The target is a DUF3558 domain-containing protein from Actinomyces.

Target sequence: MTSAGCGLIGGSDDPTRAPSTPLADVTICGVFPNQELQETLGFNTYWYDYITGPTSNVETGESGYRYSCDIDSDSSPFGLLNIDYGIRTNLNTGYGLVEFDDIPVEYPDTAREVTFEGVEGEGWAWTDSVDIYVAWRYNDTQVLLARLTYWGPEEGLDEQVEKFHAILEPALAQIPELASATPTHVTVPSPTPEAEDTASSTDD

Starting binder, a nanobody, numbered sequentially along its chain: QLQLVESGGGLVQAGGSMRLSCAASGSSDTRLSGWHRQAPGKQRELVAAILRGFTKYDDSVKGRFTISRDNTKNTVYLQMNSLKVEDTAVYYCARRLYGQGSIYYWGQGTQVTVSS

Co-folded model of the target and the binder:
Amino acid sequence: MTSAGCGLIGGSDDPTRAPSTPLADVTICGVFPNQELQETLGFNTYWYDYITGPTSNVETGESGYRYSCDIDSDSSPFGLLNIDYGIRTNLNTGYGLVEFDDIPVEYPDTAREVTFEGVEGEGWAWTDSVDIYVAWRYNDTQVLLARLTYWGPEEGLDEQVEKFHAILEPALAQIPELASATPTHVTVPSPTPEAEDTASSTDD
Amino acid sequence: QLQLVESGGGLVQAGGSMRLSCAASGSSDTRLSGWHRQAPGKQRELVAAILRGFTKYDDSVKGRFTISRDNTKNTVYLQMNSLKVEDTAVYYCARRLYGQGSIYYWGQGTQVTVSS
Repeated sequence: MTSAGCGLIGGSDDPTRAPSTPLADVTICGVFPNQELQETLGFNTYWYDYITGPTSNVETGESGYRYSCDIDSDSSPFGLLNIDYGIRTNLNTGYGLVEFDDIPVEYPDTAREVTFEGVEGEGWAWTDSVDIYVAWRYNDTQVLLARLTYWGPEEGLDEQVEKFHAILEPALAQIPELASATPTHVTVPSPTPEAEDTASSTDD
Repeated sequence: QLQLVESGGGLVQAGGSMRLSCAASGSSDTRLSGWHRQAPGKQRELVAAILRGFTKYDDSVKGRFTISRDNTKNTVYLQMNSLKVEDTAVYYCARRLYGQGSIYYWGQGTQVTVSS
């Protein structure tokens, strides 16, 4: 099972790899201006993947649309940004499923209500030791979860919440329309087909 | 398909040392490797993580724990020194792969118990 990205694994005495060449793309994941990611989050984006198209809620059978975005940055403090939007009532945080209404019960120390200018709905932001989460409920069945991994000093985590909110605000308005447009799957850089051994066949 | 096998846990006296290992089998293109822990009645929390040679540690373990990777063995380690009773927990290794979104692959967990 091989992803399109470049692996970071090397030998036991492998030196720290040099940062990857940043992408020149104007727009990342269809909604984020690359320049704004750089200026606001300090991202050196070297890889991203996003998917849109039809989907269904496996428990109810209800049809709808999805948008998923993954962004990798290798700058310090490095960022992994993920957004998952679709037709659902719960959120997959990677540690388990959480119901939207349960967020303040599950994360009582950090959960806070949030709003986004020009976007109808309701939301929560919360944090754990390395991630900042924003959940947004556009309506009873269309929910978004965004996650930003922050690896800087603990004292800076709250500042990154504000930056994450600023990045998300213009994107949240666009995502439902993008999800329902022409189905799309983009990976940048494009995956290299697994095919060629540089030593061709038996020469090595 | 990625499979993670953890080893190295057990009972240790406070002040002692222990090394956890997490070997991966199968082909993988790992983006992020980490160790998490879960004490009874608490949420699972990040202990240490490594990506492209960058590392992060929870403040409670800085200077005592070291995460490292041996790519020839496809194995991630957690060296734990100067152990405290508060370090008692089940320790899980985790990996995120390129192109897999927010999905974490988790090991089975290994118990670390630090006695006073």

All structures and binding effects here are computed rather than measured, and could be mistaken.

Could changing the binder's arginine 31 to asparagine, in CDR1, where the arginine forms a salt bridge with target Asp72, cost some grip? No, the predicted grip stays about as before, and the starting design remains the running best. Asn31 only grazes target Leu80, but the binder shifts, and its Tyr98 and Gly99 gain hydrogen bonds to target Asp72 and Asp70, respectively. These may offset the lost bridge.

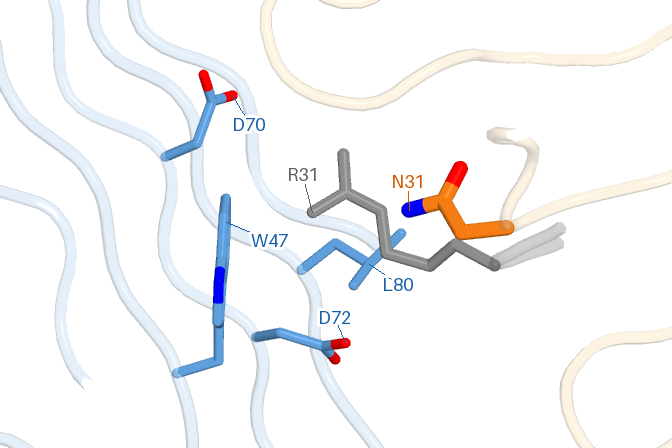
Arginine 31 to asparagine, with the old side chain in gray, the new in orange, and target Trp47, Asp70, Asp72 and Leu80 in blue. Only one of the repeated predictions is pictured each time, with dashes for its possible hydrogen bonds; the text follows the consensus of the predictions, so the two can differ.

The next step pairs leucine 51 to isoleucine with arginine 52 to tyrosine, in CDR2. The leucine rests against target Phe78 and Trp151, while the arginine touches target Leu8, Ser20 and Tyr46, bridges to Asp74 and lies near the like-charged Arg17. Is this variant predicted to bind more strongly?

No, it appears comparable, and neither substitution is kept. Ile51 meets target Leu80 and Trp151, and Tyr52 lies along target Arg17 to Pro19 and hydrogen-bonds to Tyr46. Removing an attraction and a repulsion together may even out.

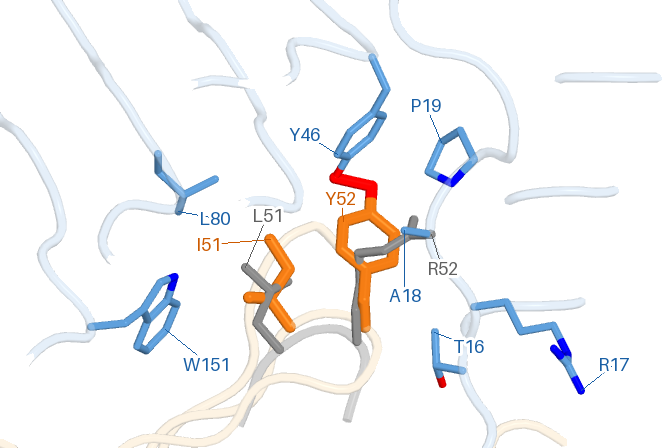
Leucine 51 to isoleucine and arginine 52 to tyrosine, with target Arg17, Pro19, Tyr46, Leu80 and Trp151.

Is predicted binding lower or higher after changing arginine 31 to leucine, again giving up the bridge to target Asp72? Lower, so the arginine stays. Leu31 hardly reaches that aspartate. Since asparagine is tolerated, lost charge alone is an unlikely cause; the difference may be that no compensating hydrogen bonds appear this time.

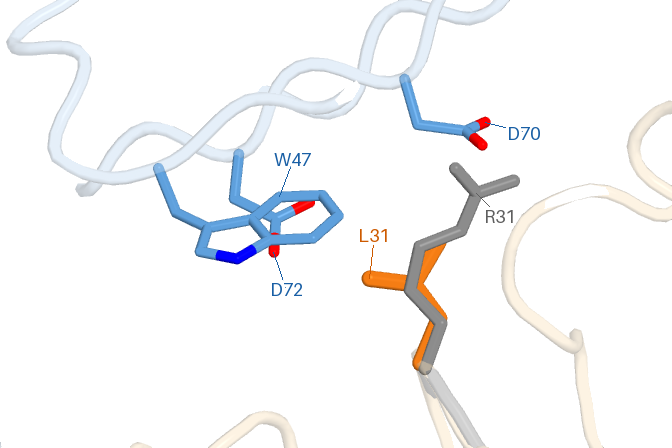
Arginine 31 to leucine, the old binder laid onto the new pose, with target Trp47, Asp70 and Asp72.

In CDR3, the binder's Tyr98 only brushes target Leu8 and Asp72. Does changing tyrosine 98 to valine strengthen the binder's hold? No, predicted binding stays roughly where it was, and the running best is unchanged. Val98 settles against target Trp47, apparently trading one modest contribution for another.

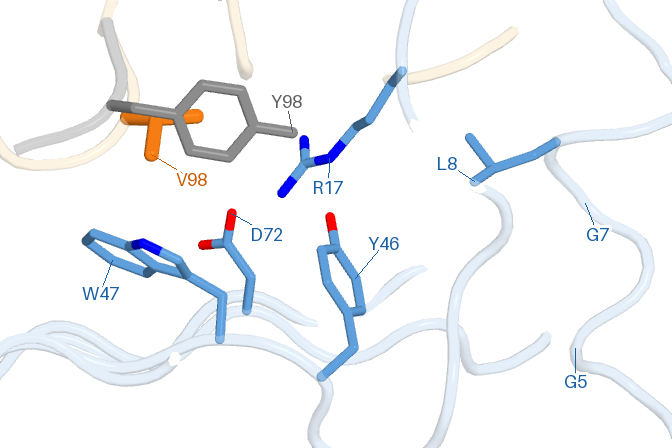
Tyrosine 98 to valine, with target Leu8, Tyr46, Trp47 and Asp72.

Is changing leucine 32 to valine, in CDR1, where the leucine leans on target Trp151, likely to hurt the interaction? No, it is expected to stay much the same, and the leucine is retained. Val32 contacts target Leu80 instead, so the smaller hydrophobic side chain seems to find an equivalent partner.

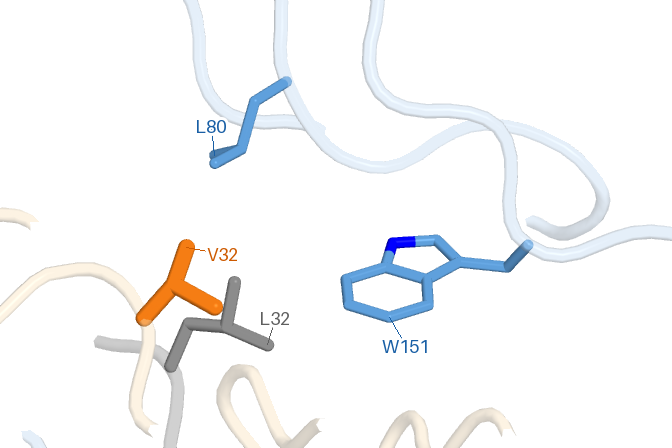
Leucine 32 to valine, with target Leu80 and Trp151.

The binder's Gly99, in CDR3, makes only faint contact with target Trp47. Could changing glycine 99 to methionine loosen the grip? No, the modelled grip is about the same, and the substitution is set aside. Met99 reaches target Asp49, Thr187 and Pro191, but the cost of immobilizing a flexible side chain may cancel what those contacts offer.

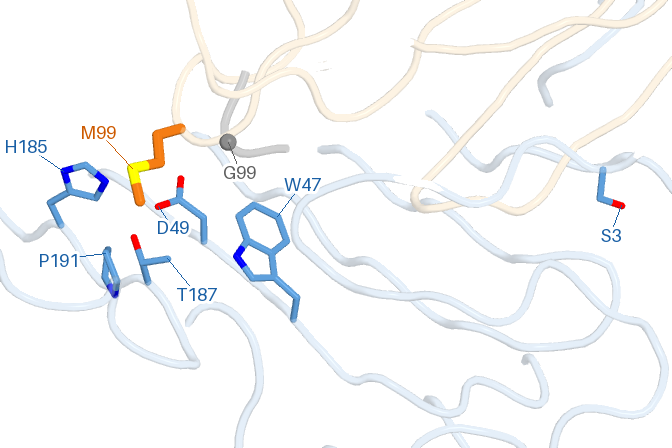
Glycine 99 to methionine, with target Trp47, Asp49, Thr187 and Pro191.

Is the aspartate 58 to serine variant, which alters a CDR2 residue just within reach of target Ser129, predicted to bind more strongly? No, it appears comparable, and the starting design is still the running best. Ser58 has no lasting contact with the target, suggesting that this peripheral position contributes little.

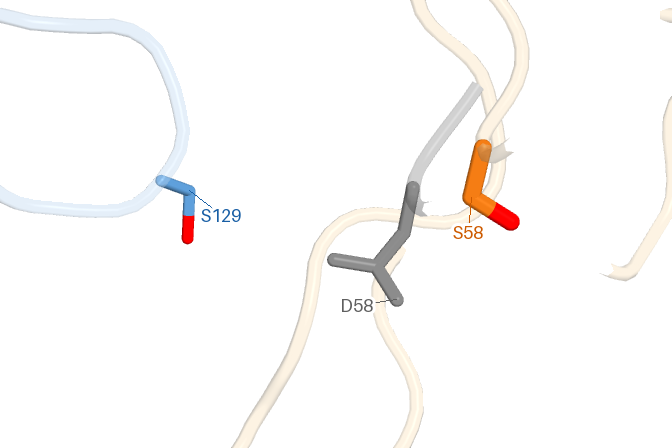
Aspartate 58 to serine, with target Ser129.

Is predicted binding lower or higher after changing tyrosine 98 to arginine, replacing the ring that skims target Leu8 and Asp72? Higher, and this variant becomes the running best. Arg98 forms a salt bridge with target Asp72, hydrogen-bonds to Tyr46 and lies against Trp47. Valine also reaches that tryptophan without benefit, so the gain probably comes from arginine's charged, hydrogen-bonding tip, which suits an acid flanked by aromatic rings.

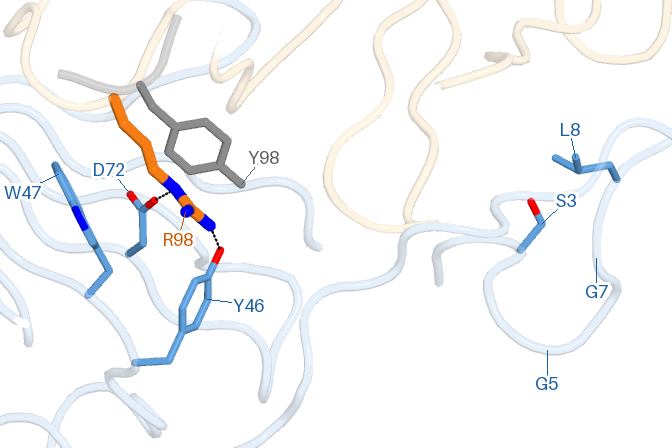
Tyrosine 98 to arginine, with target Leu8, Tyr46, Trp47 and Asp72.

In this running best, Lys56 of CDR2 rests on target Trp151. Does changing lysine 56 to tyrosine strengthen the hold? No, computed binding hardly moves, and the lysine stays. Tyr56 touches target Val130 as well as Trp151, and its ring plausibly does the same job as the lysine's hydrocarbon stem.

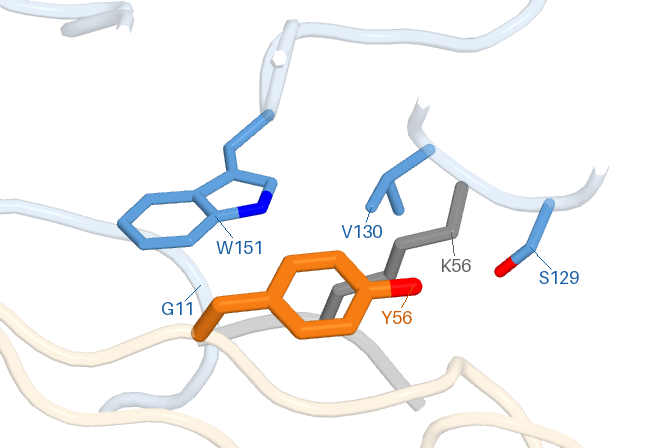
Lysine 56 to tyrosine, with target Ser129, Val130 and Trp151.

Another step combines serine 28 to glycine with arginine 31 to isoleucine, both in CDR1. The serine has no stable target contact, while the arginine now bridges to target Asp70 and Asp72 and touches Leu80. Is the pair likely to hurt the interaction?

No, it is predicted to help, and both substitutions join Arg98 in the running best. Gly28 stays out of contact, Ile31 fits against target Asp72 and Leu80, and binder Leu46 picks up target Ser129. With Arg98 serving the acidic patch, a positive charge at 31 may be dispensable, and glycine may let the loop relax. Neither substitution is tested alone, so the credit cannot be divided.

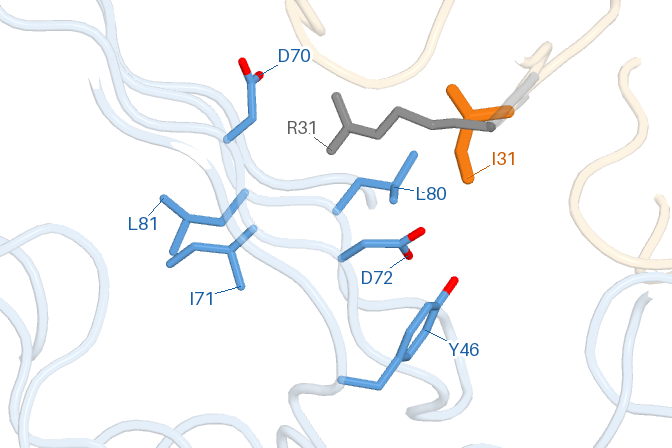
Arginine 31 to isoleucine, with target Asp70, Asp72 and Leu80.

Could changing isoleucine 50 to methionine, at a CDR2 position that only skims target Trp151, cost the binder some grip? No, the predicted grip holds about steady, and the isoleucine is kept. Met50 is just as marginal against that tryptophan, so the longer side chain seems to find nothing useful.

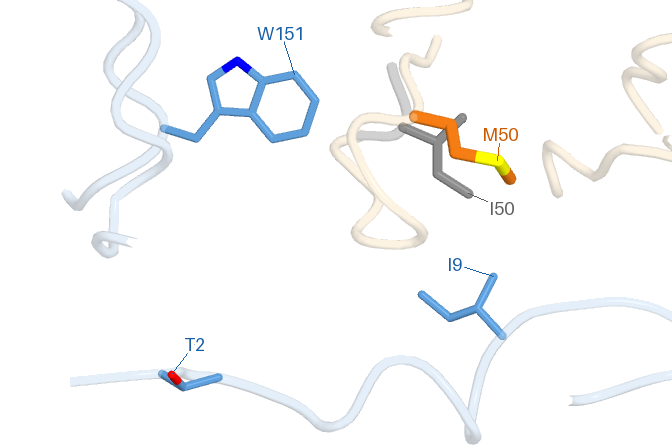
Isoleucine 50 to methionine, with target Thr2, Ile9 and Trp151.

The binder's Arg98 still engages target Tyr46, Trp47 and Asp72, though it sits near the positive Arg17. Is the variant returning arginine 98 to tyrosine predicted to bind more strongly? No, it appears to bind far more weakly, and Arg98 stays. Tyr98 touches target Trp47 and hydrogen-bonds to Asp72, but the salt bridge is gone, as is another between binder Arg96 and target Asp131. The drop may be so large because position 31 no longer supplies a backup charge.

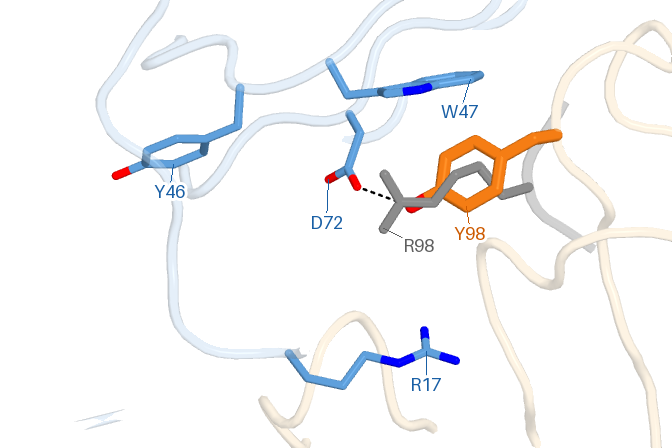
Arginine 98 to tyrosine, with target Arg17, Tyr46, Trp47 and Asp72.

In CDR3, the binder's Ser102 hydrogen-bonds through its backbone to target Arg147. Is predicted binding lower or higher after changing serine 102 to glycine? Higher, and Gly102 is carried into the running best. The backbone bond persists, and framework His36 gains a hydrogen bond to target Tyr95, although binder Arg52 loses a bridge to target Asp72. The local contact does not explain the gain; perhaps glycine's wider range of backbone angles lets the binder seat better.

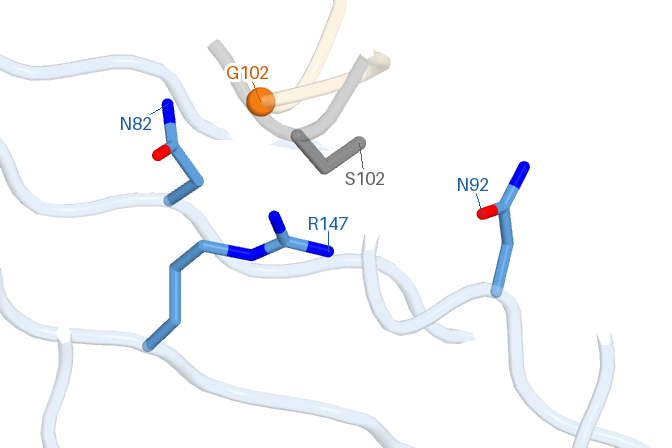
Serine 102 to glycine, with target Asn82, Asn92 and Arg147.

The binder's Lys56 now touches target Ser129 and Trp151 and hydrogen-bonds to that serine's backbone. Does changing lysine 56 to tyrosine strengthen the hold in this setting? No, predicted binding gets weaker, and the lysine remains. Tyr56 keeps only target Trp151, and binder His36 loses its hydrogen bond to target Tyr95. The previously neutral substitution probably hurts because the lysine now has a polar role too.

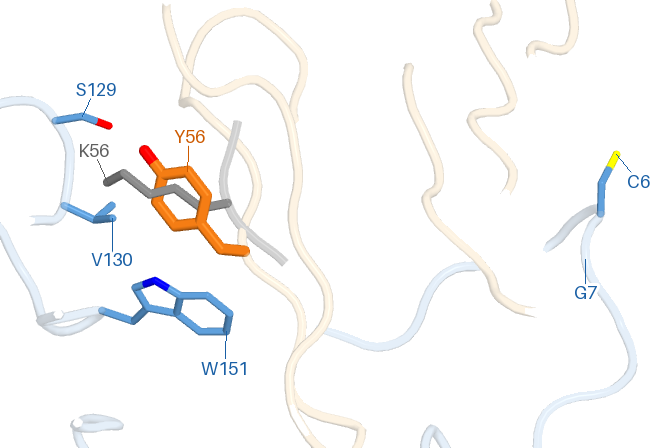
Lysine 56 to tyrosine, with target Cys6, Gly7, Ser129, Val130 and Trp151.

Is changing leucine 51 to isoleucine alone, with the leucine nestled against target Leu80 and Trp151, likely to hurt the interaction? No, the prediction is about the same, and the running best stands. Ile51 contacts target Phe78 and Trp151, suggesting that this hydrophobic patch accepts either shape.

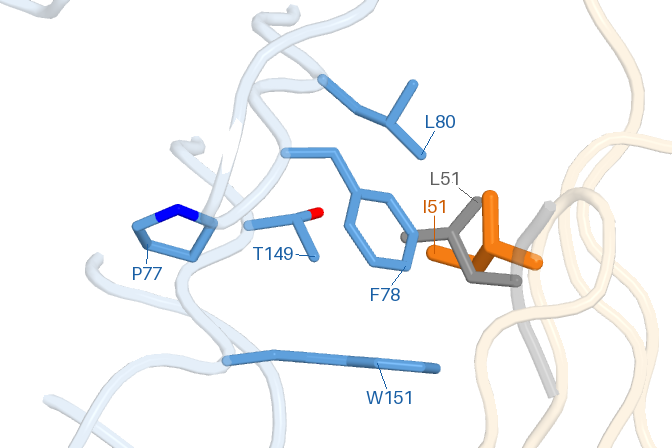
Leucine 51 to isoleucine, with target Phe78, Leu80 and Trp151.

The binder's Arg52 now has no salt bridge and lies close to the like charge of target Arg17. Could changing arginine 52 to serine cost any grip? No, the modelled grip stays much as before, and the substitution is not adopted. Ser52 lightly touches target Arg17, Tyr46 and Asp74. Any relief from repulsion may be offset nearby, where binder Phe54 trades target Trp151 for Asp74.

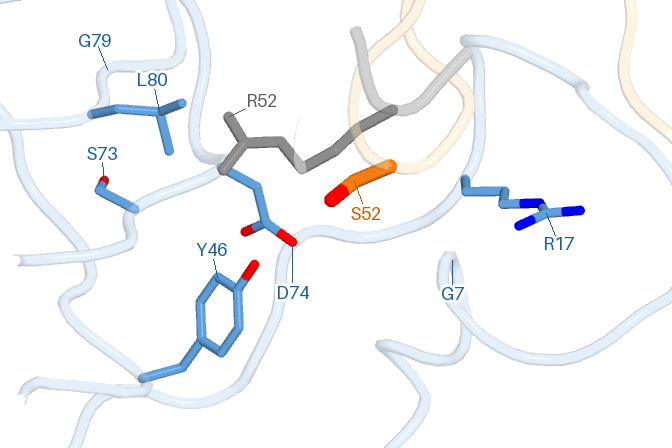
Arginine 52 to serine, with target Arg17, Tyr46 and Asp74.

Is the glycine 99 to asparagine variant, which adds a side chain where CDR3 just grazes target Trp47 and Asp70, predicted to bind more strongly? No, it appears to bind more weakly, so the glycine stays. Asn99 presses against target Trp47, while binder Lys56 loses its hydrogen bond to target Ser129 and binder Tyr104 gains one to target Asp131. Methionine is tolerated here in the starting design, so bulk alone is a doubtful explanation, and the contacts leave the cause unclear.

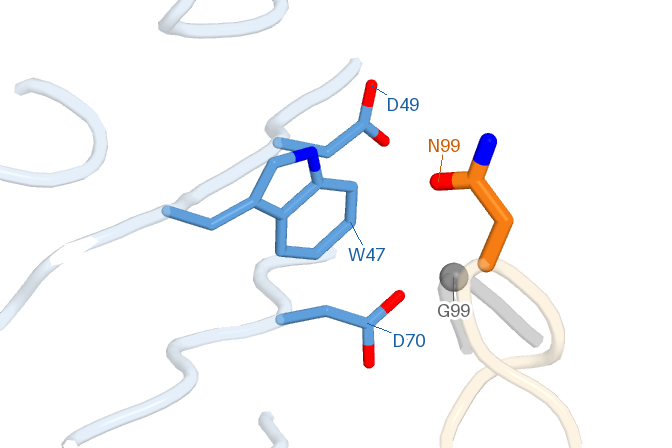
Glycine 99 to asparagine, with target Trp47, Asp49 and Asp70.

The best design overall carries serine 28 to glycine, arginine 31 to isoleucine, tyrosine 98 to arginine and serine 102 to glycine. It is predicted to bind far better than the starting design, and its interface is modelled with confidence.

Its sequence: QLQLVESGGGLVQAGGSMRLSCAASGSGDTILSGWHRQAPGKQRELVAAILRGFTKYDDSVKGRFTISRDNTKNTVYLQMNSLKVEDTAVYYCARRLRGQGGIYYWGQGTQVTVSS

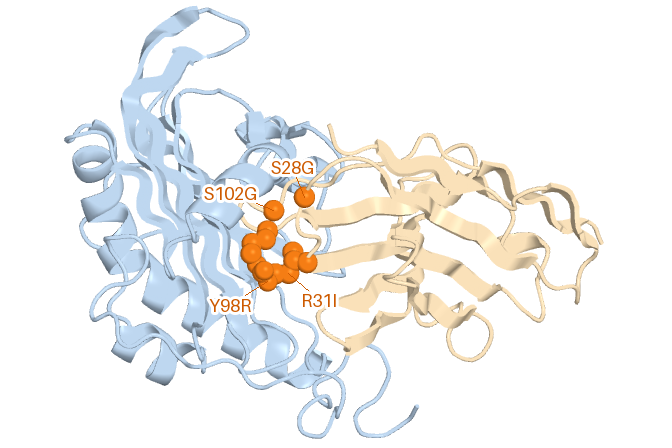
The whole final complex, with the target in pale blue, the binder in pale orange and the side chains that differ from the start as orange spheres.

Against this target, the predictions most clearly favor arginine at binder position 98, where it joins target Asp72, Tyr46 and Trp47; neither tyrosine nor valine offers the same benefit. Elsewhere in CDR3, Arg96 bridges to target Asp131 and hydrogen-bonds to target Asn82 and Thr149, while the backbones of binder Gly101 and Gly102 bond to target Asp70 and Arg147, respectively. Glycine is favored over serine at 102, and isoleucine at 31 is favored in company with Gly28 and Arg98.

The preferred models also surround target Trp151 with the binder's hydrophobic Leu32, Ala49, Leu51 and Phe54, with similar aliphatic side chains tolerated at 32 and 51. Lysine suits binder position 56, where it can both lie on that ring and bond to the backbone of target Ser129. From the framework, His36 and Trp106 hold target Tyr95, and Leu46 covers target Ser129 and Val130, though no substitution tests these roles.

The predictions argue against removing Arg98, against tyrosine at 56 or asparagine at 99 in the final design, and against leucine at 31 in the starting one. They show little to gain from the substitutions tried at 50, 52 and 58, or from extra contact for its own sake. Because the modelled binder shifts with every substitution, each is best judged in the design that will actually carry it.